The target is the phosphohistidine phosphatase SixA from Dasania, or possibly one domain of it: MEIVILRHGQAEGYATSDASRNLTERGKADALRAGACLAELGLQFDALWVSPYVRAQQTAQQLLTSLPDLQIVSLDMLTPESDLKSVFDFIHRSGLQRVLLVSHQPLVSDLVAYMTEPNGYGPAMAPASMACVENKHGLPGCGELRWLRHAPEFARE

The starting design is a 94-residue minibinder: MLSRAARRRRERDYERLLKFAHELRLELREALRSGRLTPDEAFEELKRRMREAKRRLDVSRAKYEEIVSDALYDIFPYERERDERYRNYRALLR

The site mixes charged side chains with small nonpolar patches. The binder's third helix runs past target R7, H8, R55, E81 and P106, and its Y73 reaches target R26, A126 and P127. Its first helix lies against target Y14 and D18, while R90, in its fourth helix, meets target D110 and Y121. Below, residues belong to the binder unless marked as the target's or SixA's. All structures and binding effects here are computed, not measured, and may be mistaken.

Trial 1 makes E81R+R87F, two loop substitutions that together are expected to help. E81 had no stable partner, whereas R81 forms a salt bridge with target E153. R87 only grazed target A124, and F87 rests against it, plausibly because a nonpolar ring suits alanine's methyl group better than a charge does. Either change could be responsible, and both enter the running best.

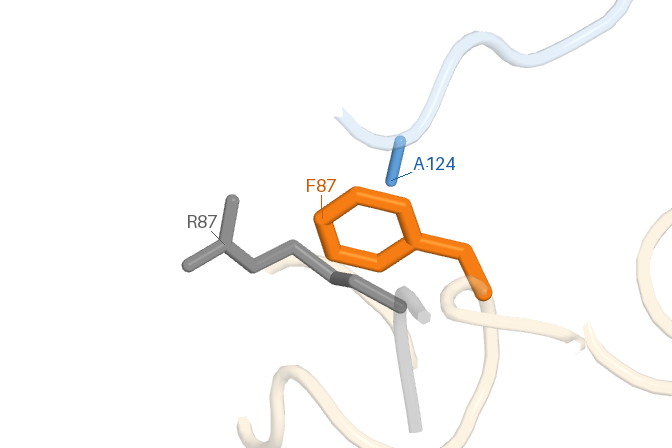
R87F beside target A124, with the old side chain in gray, the new one in orange and the target in blue. In every panel, a dashed line is a polar contact in that particular model; the discussion ignores those that don't recur across predictions.

Trial 2, K19N+D74S+F87S, is expected to hurt badly. In the running best, K19 leans on target Y14, D74 brushes target Q10 and F87 covers target A124. The variant cannot be placed reliably, so its contacts are unknown. Smaller polar residues at 19 and 87 may leave too little surface to hold on with.

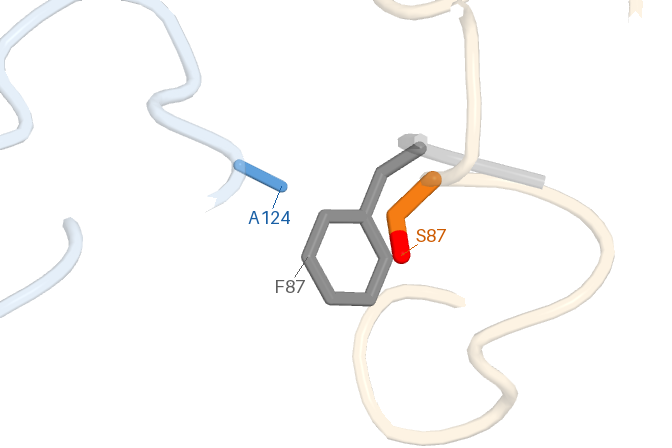
F87S near target A124, with the variant overlaid on the earlier pose.

In trial 3, R25S+S69N brings a large expected loss. Removing R25 might have eased repulsion from nearby target R21, but S69, in the third helix, was hydrogen bonding to target R7. Asparagine may be too bulky for that spot, though with no dependable model of the complex this is a guess.

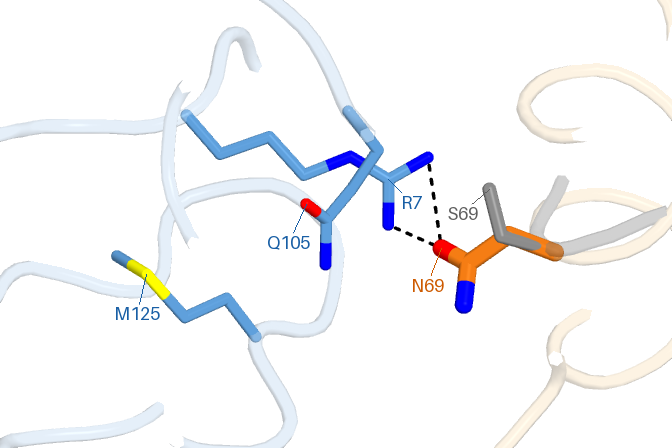
S69N among target R7, Q105 and M125.

Trial 4 tries P77S+R80Y in a loop, and the pair is expected to hurt. Serine, like proline, hardly reaches target R26. R80 donated a hydrogen bond to the backbone of target A151, while tyrosine finds no lasting partner. That lost bond, or a looser loop without proline, could explain the decline.

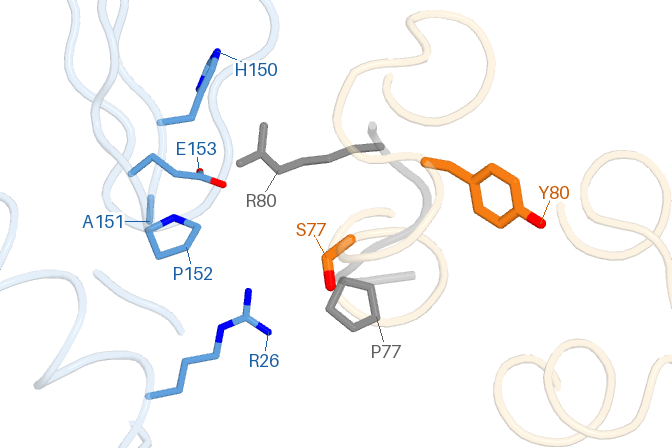
P77S+R80Y with target R26 and H150 through E153.

R81P, alone in trial 5, is also expected to hurt. The salt bridge to target E153 goes, as do Y73's hydrogen bond to target R26 and F87's contact with target A124, although Y78 gains partners. Such scattered effects suggest that proline's rigid backbone reshapes the loop, so the salt bridge may not be the main issue.

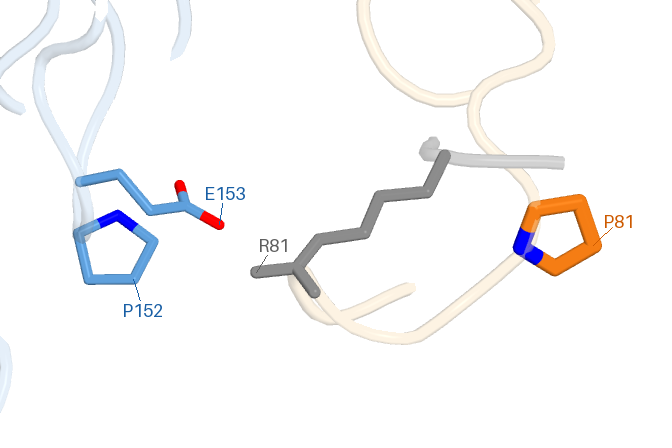
R81P next to target P152 and E153.

Trial 6 combines H22R+K63I+E79Y and is expected to hurt considerably. R22 keeps histidine's contacts with target G13 and Y14, and position 79 has no steady partner either way. I63 still lies against target P80 and E81, but cannot make lysine's salt bridge to target D18 or hydrogen bond to target Y53. An uncharged side chain seems a poor match for this acidic patch. L18 and K19 also slip off target Y14.

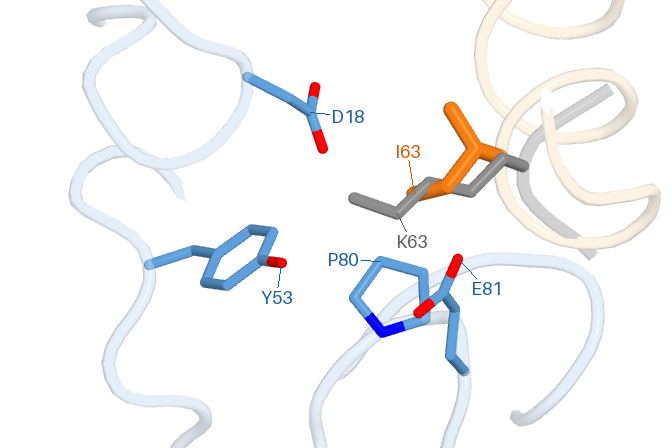
K63I with target D18, Y53, P80 and E81.

A steep drop is expected from R25T+Y73K+P77I in trial 7, which yields no trustworthy bound structure. Of the three original residues, Y73 did the most, hydrogen bonding to target R26 and covering target A126 and P127. Lysine would remove the ring and bring a positive charge near that arginine, making it a likely but unproven culprit.

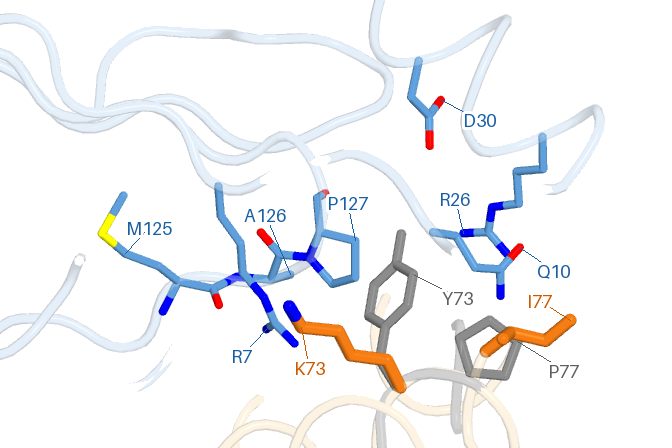
Y73K+P77I overlaid on the earlier pose, near target R26, A126 and P127.

Trial 8, E15L+E66Y+Y73W, is likewise expected to hurt severely. E15 only skimmed target Y14, but E66 sat among target H8, R55 and H104, bonding to each. Larger rings at both 66 and 73 may overcrowd the third helix's binding face. The variant's placement is too uncertain to tell.

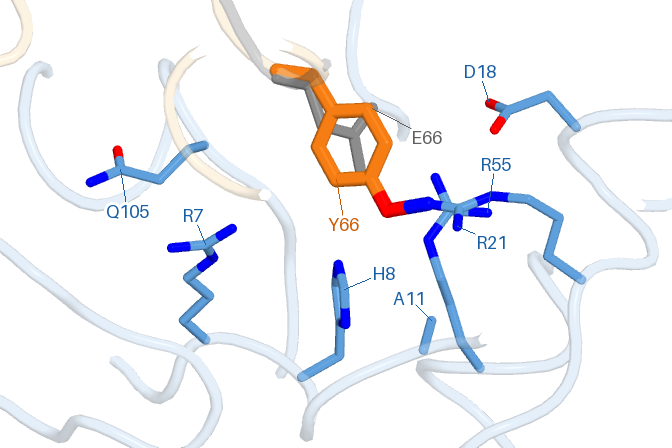
E66Y surrounded by target R7, H8, D18, R55 and Q105.

Trial 9 makes only E66N, which is expected to help. Glutamate formed a salt bridge with target R55 and hydrogen bonds with target H8 and H104, but also sat close to the negative charge of target D18. Asparagine gives up the histidine bonds, hydrogen bonds to target R55 and the backbone of target Q105, and stays against target P80. A neutral amide probably wins by satisfying polar neighbors without the repulsion. N66 joins the running best.

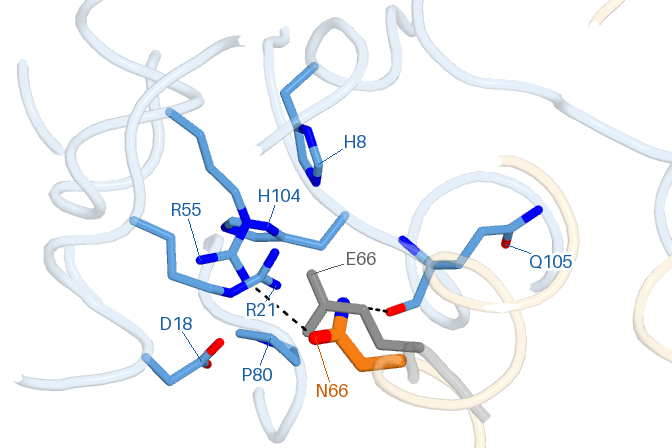
E66N with target H8, D18, R55, P80, H104 and Q105.

With E65Y+N88W+Y89T, trial 10 is expected to hurt a great deal. Y65 adds target Q105 to its contact with target P106, but W88 leaves target A124 and the shorter T89 no longer reaches target Q105. N66 also loses both hydrogen bonds, so one new aromatic contact appears to come at the price of the surrounding fit.

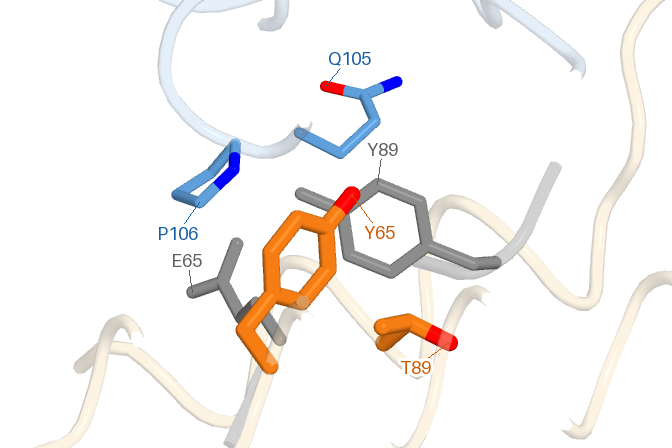
E65Y+Y89T beside target Q105 and P106.

Trial 11, K63R+R81D+R94E, is expected to help, and all three substitutions pass into the running best. R63 keeps the salt bridge that lysine makes with target E81 by this stage. D81 gives up the bridge to target E153, showing it is dispensable here, and position 94 has no stable contact before or after. The contacts do not explain the gain.

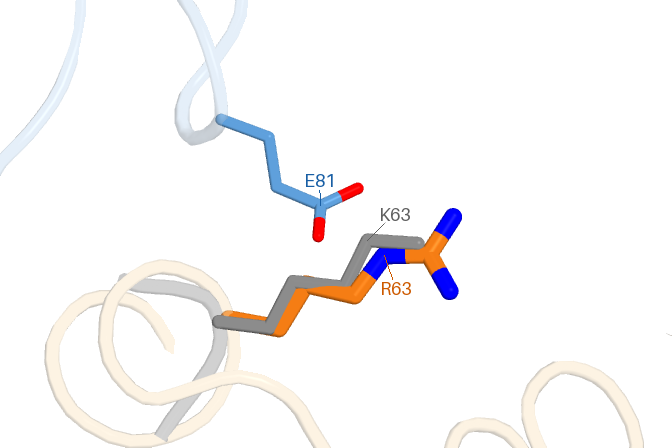
K63R facing target E81.

L18F+Y73F+F87L, in trial 12, is expected to hurt. F18 keeps leucine's neighbors and adds target S17. F73 still meets target Q10, A126 and P127, but without a hydroxyl it loses target R26. L87 only grazes target A124 and A126, where phenylalanine had settled against both and against target H150. These two losses probably outweigh the extra contact in the first helix.

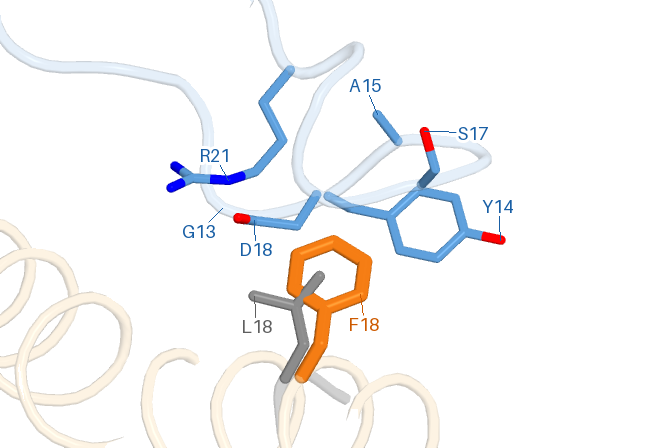
L18F among target Y14, S17, D18 and R21.

Trial 13, R61I+P77D+Y78E, is expected to make little difference, and the running best stays. D77 gains a salt bridge to target R26, while E78 loses the hydrogen bond and close contact that tyrosine had with the same arginine. The two changes may cancel. Position 61 gives up only a glancing contact with target D110.

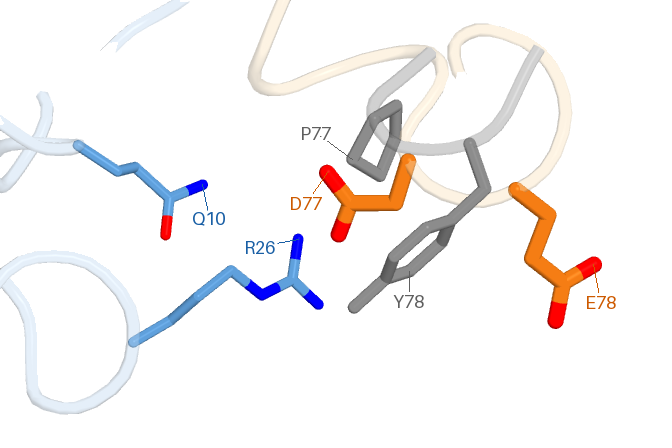
P77D+Y78E near target Q10 and R26.

In trial 14, S60A+R90K is expected to hurt sharply. Alanine cannot make serine's hydrogen bond to target E81, although K90 preserves both the salt bridge to target D110 and the contact with target Y121. The whole binder shifts, weakening the first helix's hold on target Y14, D18 and R21. Either conservative substitution might have unseated it.

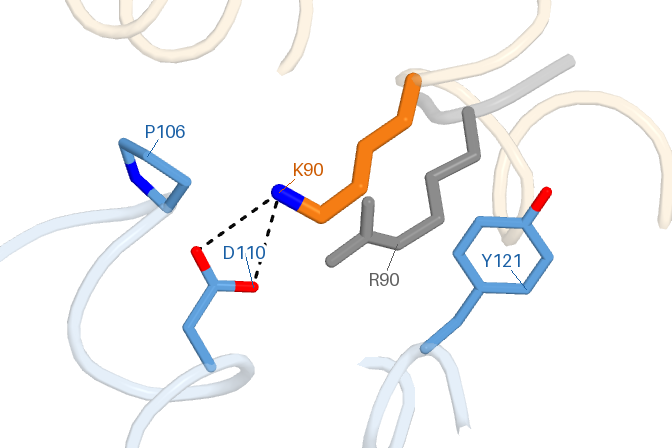
R90K with target P106, D110 and Y121, the old binder overlaid on the new pose.

Trial 15 tests R90I by itself, and it is expected to hurt greatly. Isoleucine still touches target Y121 but has no charge to offer target D110. Farther off, Y73 and Y78 lose their hydrogen bonds to target R26. The salt bridge therefore seems to help position the binder, something nonpolar contact alone does not achieve.

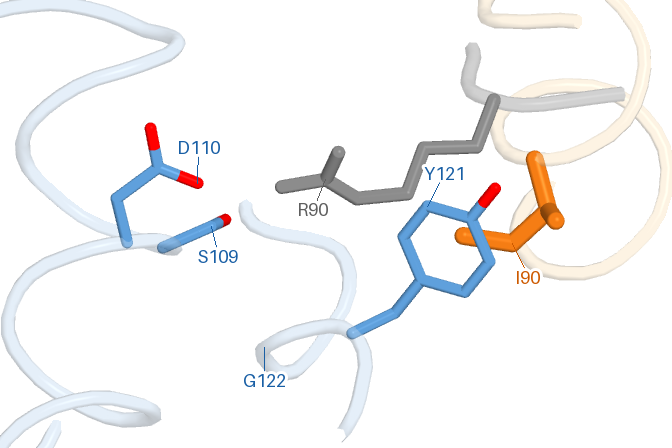
R90I beside target S109, D110, Y121 and G122.

For N88Y in trial 16, the expected damage is again large. Asparagine sat against target A124, whereas tyrosine makes no lasting contact, and Y73 loses touch with target Q10 and R26. Tryptophan also lost the contact at 88, suggesting that this loop position cannot fit a large ring against the target.

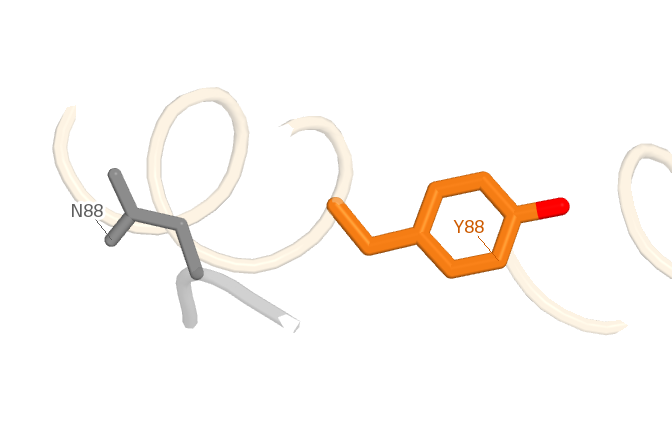
N88Y, with the old binder overlaid on the new pose and no target residue close enough to draw.

Trial 17, L18I+Y73K+R80Q, is expected to hurt heavily. It alters three points of attachment: L18 on target Y14, D18 and R21, Y73 between target R26 and P127, and R80, which now lies on target H150 and pairs with target E157. Glutamine cannot form that salt bridge, and lysine again approaches an arginine. No reliable arrangement emerges to apportion the blame.

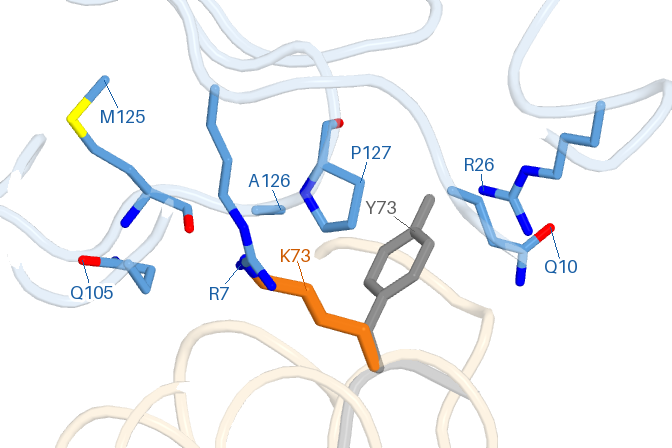
Y73K overlaid on the earlier pose, near target Q10, R26, A126 and P127.

E65Q+Y73I+F87A, in trial 18, carries a large expected penalty too. Glutamine could plausibly keep glutamate's contact with target P106, but the other substitutions strip away both rings that meet target A126. Losing that broad surface may be why the variant finds no convincing position.

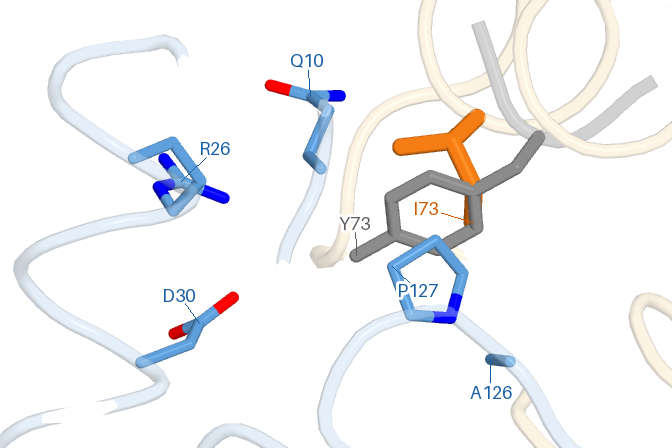
Y73I with target Q10, R26, D30, A126 and P127.

The overall best comes from trial 11 and carries K63R+E66N+E81D+R87F+R94E relative to the start. Its interface is modelled with confidence, and it is predicted to bind far better than the starting design.

Its sequence is: MLSRAARRRRERDYERLLKFAHELRLELREALRSGRLTPDEAFEELKRRMREAKRRLDVSRARYENIVSDALYDIFPYERDRDERYFNYRALLE

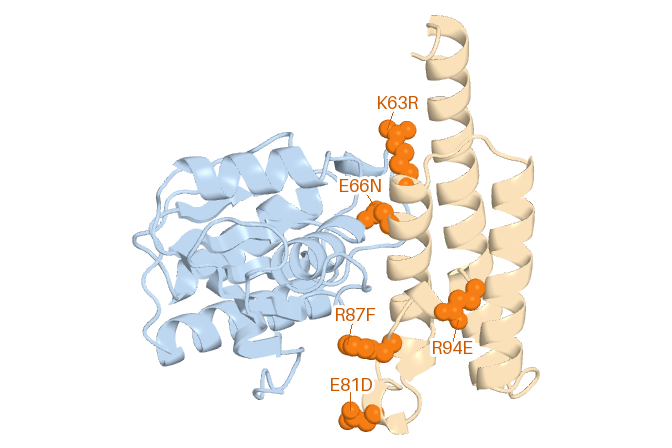
The final complex, with the target in pale blue, the binder in pale orange and side chains that differ from the start as orange spheres.

For this target, the predictions favor a polar third helix supported by aromatic contacts and a salt bridge from the fourth. The clearest evidence comes from single substitutions: a neutral amide at 66, between target D18 and R55; arginine at 90 for target D110; and a compact asparagine at 88, beside target A124.

Evidence from combined substitutions also favors tyrosine at 73, with its ring on target A126 and P127 and its hydroxyl toward target R26, and phenylalanine at 87 over target A124. The best design has a positive residue at 63 for target E81, serines at 60 and 69 for target E81 and R7, and arginine at 80 for target E157. L18, K19 and H22 rest on target Y14.

The predictions argue against a negative charge at 66, a large ring at 88, isoleucine at 90 and proline at 81. Every variant that replaces Y73 also fares worse, though always with other changes alongside. An added salt bridge or aromatic contact is not enough on its own, since its value appears to depend on the rest of the interface staying in place.